User: What is the target here, and where does the binder sit on it?

Target: MKIRLINHPRDPDRICAAAALSCYSREPSAAIFENITDENARKAIAKIVGMGHLSVIEHANFTFSIEGVSRALTHQLVRHRIASYSQQSQRYVSMDRAEYIVPPSIAADPESLRRYEALMDVIWKEYAKLCENAPKEDARYVLPNACNTNITVTMNARELWHFFTLRCCRRAQWEIRKMAWYMLEAARKTSPILFENAGPACVRGPCPEGEYSCGKPVRKGETPSDLDEEVLVGKPSQE

Starting design: QVQLQESGGGLVQAGGSLRLSCAASGNTSRINSMGWYRQAPGKEREFVAAIPRLGSTVYADSVKGRFTISRDNAKNTVYLQMNSLKPEDTAVYYCASVSLGYWGQGTQVTVSS

Predicted starting complex, target first:
Amino acid sequence: MKIRLINHPRDPDRICAAAALSCYSREPSAAIFENITDENARKAIAKIVGMGHLSVIEHANFTFSIEGVSRALTHQLVRHRIASYSQQSQRYVSMDRAEYIVPPSIAADPESLRRYEALMDVIWKEYAKLCENAPKEDARYVLPNACNTNITVTMNARELWHFFTLRCCRRAQWEIRKMAWYMLEAARKTSPILFENAGPACVRGPCPEGEYSCGKPVRKGETPSDLDEEVLVGKPSQE
Amino acid sequence: QVQLQESGGGLVQAGGSLRLSCAASGNTSRINSMGWYRQAPGKEREFVAAIPRLGSTVYADSVKGRFTISRDNAKNTVYLQMNSLKPEDTAVYYCASVSLGYWGQGTQVTVSS
């Protein structure tokens, strides 16, 4: 899995802070943007987030290049509707390489791993044969959910906050959770003020799952070390 | 046909380190997961680690935190970094393709106390 932030605003924290303060100031946002300190930007952003005035952080857009993920992941990802997506097309791009994702639970058992990969080898052999006499858009019907894909995604900071709240949680499916944490780490590097309190709900308070809590709350600014592990909790993921 | 060639085995004292290499040659286009297995004298062959082309690396519980599997797809080579070696790690170590039935000849690792 390879995640790269390829486009963002020049000063995303300052843009959002200036927009927030302009609602309460006689000064235009251009003057505020020029003069605001990091401390005052943090205070302004913390205040608007705490008040639920999240439209102000929509002024910052972030574009990610995502490689080495399954189509099962992208089926889940595209349910986040306040975003722009461009995915590698199986209609126009041949899947002639046997490239697929192996889940940790399958890889952890040598017999399951052997069976999984043996099946994938058969699928790609048959896909190649079908492509000799049928169009790629029809031959792709045999390709599995595990099939590797690339996707470009653009989200504003408000949508990213929502995405990270849902997908950084240990109860989220392991693949999208790993991607979400990689995206959050990249966003923190460019927009530390906007994203300092971003992440699963447990960064900001008690776990909302109550008795179904995973028992491993994430602290502000931390990245979990268990991203390659399936998390077993008392209640299945809500996806 | 695919040929797998291990290297980097040898004699090492307990607490030491070794790095095993496995070079794949021939028609490697269908190889996905590569694995390391080991067989001690009088014991069955056991799983050590595996690395898919895409996805998470996996380890036997007996080697977690001490061994690291890695991969260089450009060189068609898989590595096993073995740290904090114990006498119980003494075995012949085999490189394998997980699903295609290709095995190396093995390399001896001996950990003295």
């Amino acid at each position: 899995m390879k995640i790269r932030l390829i486009n963002h605003p020049r000063d995303p924290d300052r843009i959002c802070a200036a927009a927030a303060l302009s609602c309460y100031s006689r000064e235009p946002s251009a003057a505020i943007f020029e003069n605001i300190t990091d401390e005052n930007a943090r205070k302004a952003i913390a205040k608007i987030v705490g008040m639920g005035h999240l439209s102000v952080i929509e002024h910052a857009n972030f574009t990610f290049s995502i490689e080495g993920v399954s189509r099962a992941l992208t089926h889940q990802l595209v349910r986040h509707r306040i975003a722009s997506y461009s995915q590698q097309s199986q209609r126009y791009v041949s899947m002639d390489r046997a490239e697929y994702i192996v889940p940790p639970s399958i890889a952890a058992d040598p017999e399951s791993l052997r069976r999984y990969e043996a099946l994938m080898d058969v699928i790609w052999k048959e896909y190649a044969k079908l492509c000799e006499n049928a169009p790629k858009e029809d031959a792709r019907y045999v390709l599995p959910n595990a099939c590797n894909t690339n996707i470009t995604v653009t989200m504003n900071a408000r949508e990213l906050w929502h995405f990270f709240t849902l997908r950084c949680c240990r109860r989220a499916q392991w693949e999208i959770r790993k991607m979400a944490w990689y995206m959050l780490e990249a966003a923190r590097k460019t927009s530390p003020i906007l994203f300092e309190n971003a992440g699963p709900a447990c960064v900001r308070g008690p776990c909302p799952e109550g008795e179904y809590s995973c028992g491993k709350p994430v602290r502000k600014g931390e990245t979990p070390s268990d991203l390659d592990e399936e998390v077993l909790v008392g209640k299945p993921s809500q996806e | 046909q695919v040929q797998l060639q291990e290297s980097g085995g040898g004699l090492v004292q307990a607490g030491g380190s070794l790095r095993l290499s496995c070079a794949a040659s021939g028609n490697t286009s269908r190889i996905n997961s590569m694995g390391w297995y080991r067989q001690a004298p009088g014991k069955e062959r056991e799983f050590v680690a595996a690395i898919p082309r895409l996805g998470s690396t996996v380890y036997a519980d007996s080697v977690k935190g001490r061994f690291t599997i890695s991969r260089d797809n450009a060189k068609n080579t898989v590595y096993l970094q073995m740290n904090s070696l114990k006498p119980e790690d003494t075995a012949v170590y085999y490189c394998a393709s997980v699903s295609l039935g290709y095995w190396g000849q093995g390399t001896q690792v001996t950990v003295s106390s």

Model: The target is flavin-dependent thymidylate synthase, or possibly one domain of it; the enzyme helps many microbes make a DNA building block. The binder is a nanobody, numbered sequentially along the chain shown. Its site on the target combines a greasy helical patch (Ala107, Ala108, Pro110, Leu113), a loop from Glu99 to Val102, and several acidic residues, chiefly Glu117, Asp121 and Asp228. In the starting model, the nanobody's CDR1 faces Leu113 and the acids Glu117 and Asp121, CDR2 covers the loop and the alanines, and CDR3 adds Ser99 near Arg114 and Glu117. Everything here is computed, not measured: structures are modelled, and each effect comes from comparing the interface scores that a structure prediction model gives. Whether any of these designs really binds is unknown.

User: Take CDR3 first. Binder Ser99 lies against target Arg114 and Glu117. What does p.Ser99Thr do to the starting design?

Model: It is predicted to destabilize the complex, so the starting design remains the current lead. Serine is small and polar, and it rests against both target residues. Threonine keeps the hydroxyl and adds a methyl group, but the model does not settle on a position for it, so no new contacts can be read. The added bulk may be poorly accommodated, though that is only an inference.

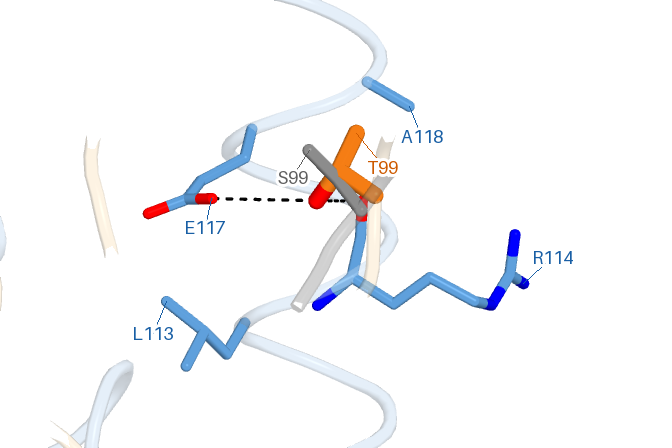
Close-up of p.Ser99Thr, with the old side chain in gray, the new one in orange and target residues Leu113, Arg114, Glu117 and Ala118 in blue. In every panel, a dashed line is a polar contact in that particular model; the discussion ignores those that don't recur across predictions.

User: Now CDR2. Binder Leu54 reaches the target loop, touching Glu99, Tyr100, Ile101 and also Asn148, while its backbone hydrogen-bonds with the backbone of Val102. What about p.Leu54Ser?

Model: This edit is computed to be unfavorable, and it is not carried forward. Leucine offers a broad greasy surface to the loop, including Tyr100 and Ile101. Serine is shorter and polar, and its placement in the model is too uncertain to show which contacts survive. The likely cost is lost hydrophobic packing.

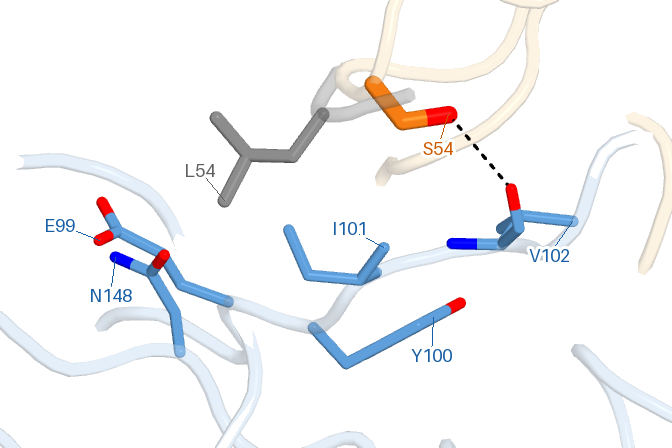
Close-up of p.Leu54Ser beside target residues Glu99, Tyr100, Ile101, Val102 and Asn148.

User: In CDR1, binder Ser33 packs against target Leu113 and hydrogen-bonds to Glu117 through both its side chain and its backbone. How does p.Ser33Asn fare?

Model: The complex is predicted to be destabilized, and the current lead is still the starting design. Asparagine is polar too, so polarity alone does not account for the result. It is also larger than serine, which may be the problem beside Leu113. The model gives no reliable position for the new side chain, so the fate of the contacts with Glu117 is unclear.

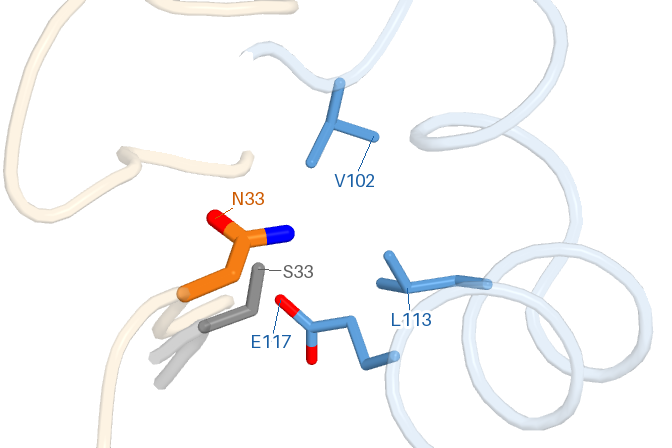
Close-up of p.Ser33Asn near target residues Val102, Leu113 and Glu117.

User: Consider a paired edit at the end of CDR2: p.Thr57Lys + p.Val58Ala. Binder Thr57 has no steady contact with the target, while Val58 packs on Ala107 and Ala108. What happens?

Model: The pair is computed to be favorable and becomes the current lead, which now carries Lys57 and Ala58. Lys57 makes only faint contact with target Pro104 and Asp228. Ala58 still covers Ala107 and Ala108, and now meets Pro104 as well. Elsewhere, binder Tyr37 gains contact with Pro110, Ala50 with Ala107 and Ser56 with Trp174, although Ser56 loses its hydrogen bond to Asp228. Binder Arg30 is also no longer close to the like-charged Lys125. A smaller residue at 58 may let the surfaces settle closer, but the edits came together, so neither can be credited alone.

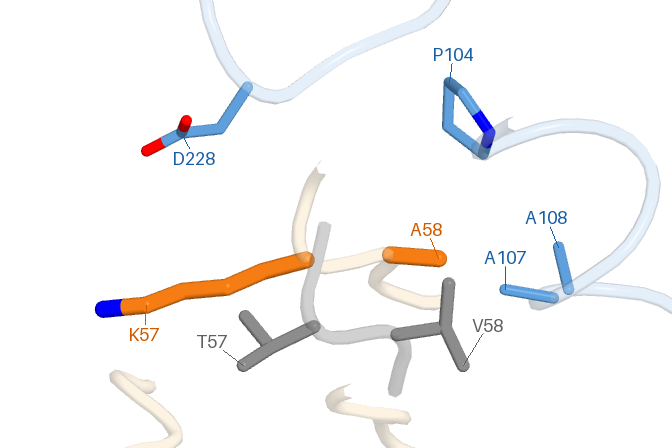
Close-up of p.Thr57Lys + p.Val58Ala with target residues Pro104, Ala107, Ala108 and Asp228.

User: Another pair, on that lead: p.Ala50Gly + p.Val98Gly. Binder Ala50 in CDR2 touches target Ala107, and Val98 in CDR3 touches Pro110. What is the effect?

Model: It is predicted to destabilize the complex by a large margin, so Ala50 and Val98 stay. Both are nonpolar side chains resting on a nonpolar part of the target. Glycine has no side chain beyond a hydrogen, so both edits strip away greasy surface, which probably contributes to the loss. The model places neither glycine with confidence, and the pair does not reveal which change matters more.

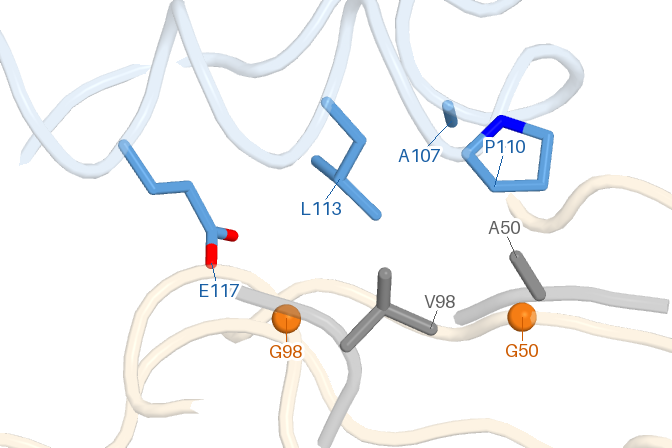
Close-up of p.Ala50Gly + p.Val98Gly with target residues Ala107, Pro110, Leu113 and Glu117.

User: Binder Pro52, in CDR2, packs on target Val102. Leucine is also greasy, so what does p.Pro52Leu do?

Model: It is computed to be strongly unfavorable, and proline is retained. Leucine would seem to suit a valine neighbor, so hydrophobicity does not explain the result. Leucine is longer and more flexible than proline's compact ring, and that difference in size and shape may be what the site tolerates poorly. No dependable contacts are modelled for the replacement.

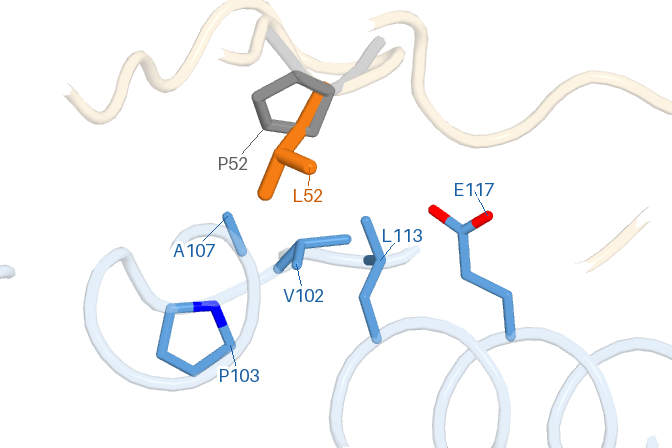
Close-up of p.Pro52Leu, laid onto the earlier design's pose, with target residues Val102, Pro103, Ala107, Leu113 and Glu117.

User: Next is a pair spanning two loops: p.Ser33Glu + p.Ala58Tyr. Binder Ser33 still bonds to target Glu117, and Ala58 sits on Pro104, Ala107 and Ala108. How does the design do?

Model: A large destabilization of the complex is predicted, and the current lead is unchanged. Glutamate would bring a negative charge toward the target's own Glu117, while tyrosine would put a bulky ring where a tiny side chain sat. Either could plausibly hurt, but the two are not separated here, and neither new side chain is placed reliably.

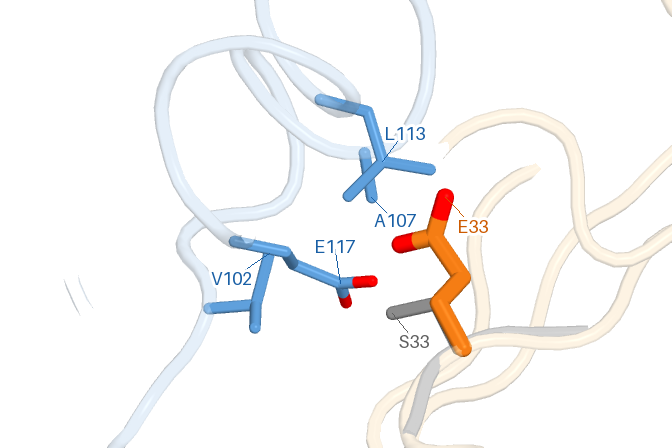
Close-up of p.Ser33Glu from the paired edit, laid onto the earlier design's pose, with target residues Val102, Ala107, Leu113 and Glu117.

User: Back to binder Leu54, which still packs on the target's Glu99 to Ile101 stretch and Asn148. What about p.Leu54Asp?

Model: This one is computed to be highly unfavorable, so leucine stays. Aspartate loses the greasy surface, as serine did, and adds a negative charge in a neighborhood that includes target Glu99. Lost packing and charge repulsion are both reasonable inferences, but the model gives the aspartate no firm position that would confirm either.

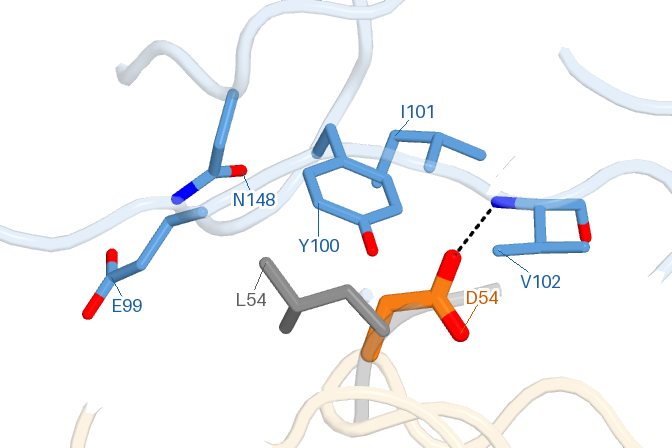
Close-up of p.Leu54Asp facing target residues Glu99, Tyr100, Ile101, Val102 and Asn148.

User: In the current lead, binder Ser99 both hydrogen-bonds to and packs against target Glu117. What does p.Ser99Pro do?

Model: It is predicted to destabilize the complex, and Ser99 remains. Proline has no hydroxyl, so it cannot replace serine's side-chain hydrogen bond, a likely part of the cost. Its own position in the model is uncertain. Threonine at this position kept a hydroxyl and was also unfavorable, so the hydrogen bond is probably not the whole story.

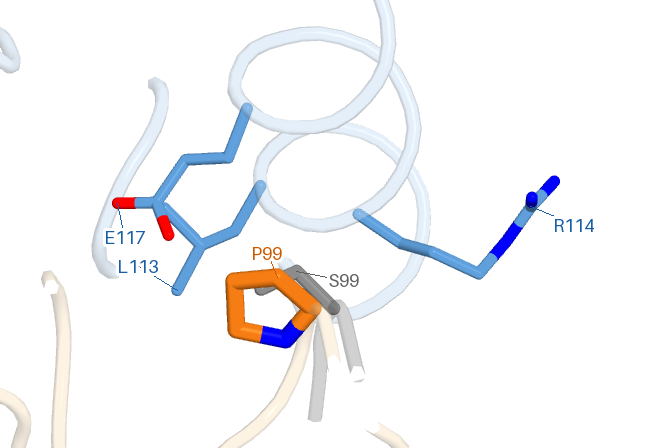
Close-up of p.Ser99Pro with target residues Leu113, Arg114 and Glu117.

User: Return to position 58, where the lead has alanine against target Pro104, Ala107 and Ala108. What does p.Ala58Pro do?

Model: The edit is computed to be favorable, and the current lead now carries Pro58. Proline touches the same three target residues as alanine did. It offers somewhat more nonpolar surface while staying compact, which may suit this greasy patch. Binder Asn32 also gains a hydrogen bond to Glu117, though the contacts don't show why a change at 58 should produce it.

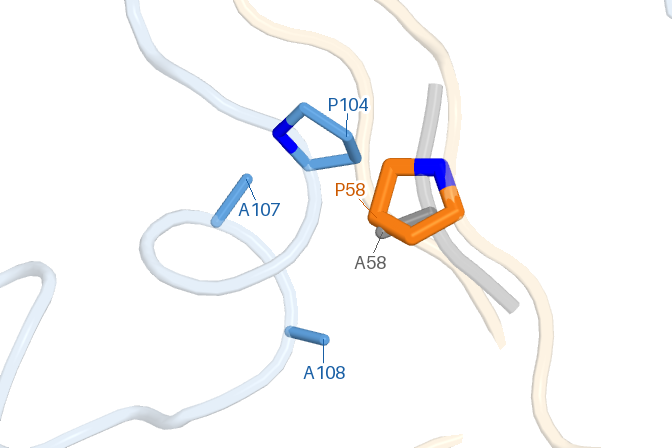
Close-up of p.Ala58Pro against target residues Pro104, Ala107 and Ala108.

User: And binder Ser33 once more, between target Leu113 and Glu117: how does p.Ser33Thr fare on this new lead?

Model: It is predicted to stabilize the complex by a large margin, so Thr33 joins the current lead. Threonine still packs on Leu113 and hydrogen-bonds to Glu117 through its side chain, although the backbone hydrogen bond to Glu117 is no longer seen. Its extra methyl group may improve the fit beside Leu113 while the hydroxyl still serves the acid. The listed contacts do not fully explain so large a gain.

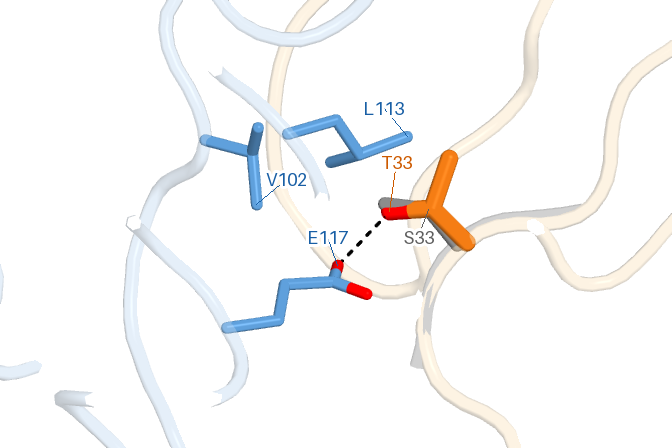
Close-up of p.Ser33Thr with target residues Val102, Leu113 and Glu117.

User: What if binder Pro52, resting on target Val102, becomes a large aromatic residue: p.Pro52Trp?

Model: That is computed to be strongly unfavorable, and Pro52 is kept. Tryptophan has ample greasy surface but is far bulkier than proline. As with leucine, the model finds no reliable placement, which is consistent with a spot that accepts little extra size.

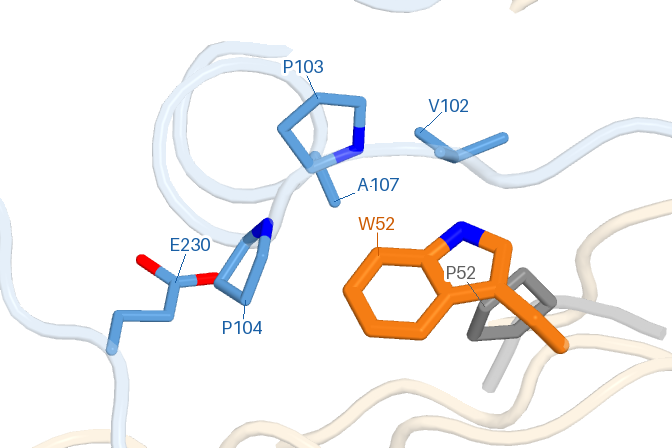
Close-up of p.Pro52Trp near target residues Val102, Pro103, Pro104, Ala107 and Glu230.

User: Binder Gly55, at the tip of CDR2, only grazes target Ile101 and Val102. Does p.Gly55Asp change much?

Model: It is predicted to destabilize the complex, so glycine stays. Here the new side chain is placed: it packs on Ile101 and forms a salt bridge with target Lys178, but it also sits close to the like-charged Glu175 and Asp228. Nearby, Ser56 gains a hydrogen bond to the backbone of Val102 but loses its packing on Asp228, and Leu54 loses its backbone hydrogen bond with Val102. Repulsion from the two acids may outweigh the salt bridge.

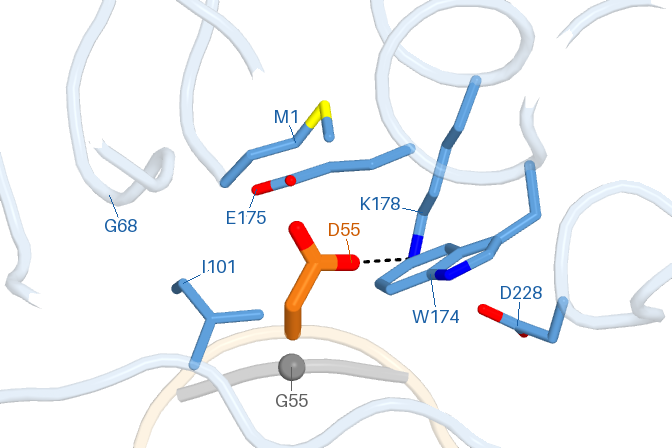
Close-up of p.Gly55Asp among target residues Met1, Gly68, Ile101, Trp174, Glu175, Lys178 and Asp228.

User: Binder Lys57 has only a faint contact with target Asp228. What does p.Lys57Leu do?

Model: It is computed to be unfavorable, and lysine remains. Leucine actually packs on Asp228 more definitely than lysine does, so more contact is not better here. Leucine is uncharged, and losing a positive charge near an acid is a plausible reason.

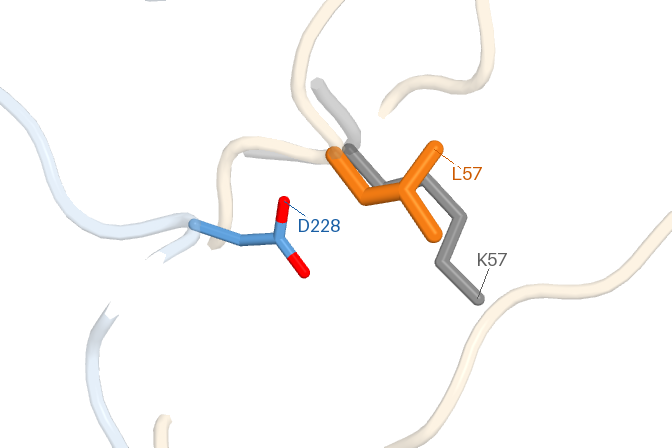
Close-up of p.Lys57Leu beside target residue Asp228.

User: So which design comes out best overall?

Model: The best is the current lead, which differs from the starting design by p.Ser33Thr + p.Thr57Lys + p.Val58Pro. It is predicted to be far better than the start, with moderate confidence in its modelled interface.

Final design: QVQLQESGGGLVQAGGSLRLSCAASGNTSRINTMGWYRQAPGKEREFVAAIPRLGSKPYADSVKGRFTISRDNAKNTVYLQMNSLKPEDTAVYYCASVSLGYWGQGTQVTVSS

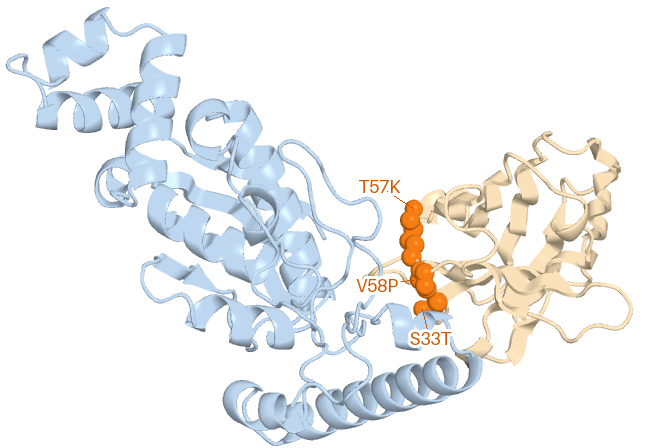
The whole final complex, with the target in pale blue, the binder in pale orange and the side chains that differ from the start as orange spheres.

User: What, then, does this target want from a binder?

Model: The predictions favor a compact, greasy CDR2 flanked by small polar groups. Against the target's Glu99 to Val102 loop, position 54 needs a large nonpolar side chain such as leucine; serine and aspartate both fare worse. Position 52 favors proline over the larger leucine and tryptophan. Over Pro104, Ala107 and Ala108, position 58 suits compact nonpolar residues, proline above alanine; tyrosine looks doubtful, but it was only seen alongside another edit. Ala50 and Val98 seem worth keeping, although their glycine replacements came as a pair.

Near Glu117, position 33 favors a small side chain with a hydroxyl, threonine over serine, while asparagine does worse and glutamate, seen only in a pair, is a poor prospect. Position 99 favors serine over both threonine and proline. Arg30, which was never varied, forms a modelled salt bridge with Asp121. Close to Asp228, lysine at 57 is preferred to leucine, and aspartate at 55 is best avoided. In short, the predictions favor matching the greasy patches with compact nonpolar groups, meeting the acids with hydroxyls or positive charge, and keeping extra bulk and negative charge out.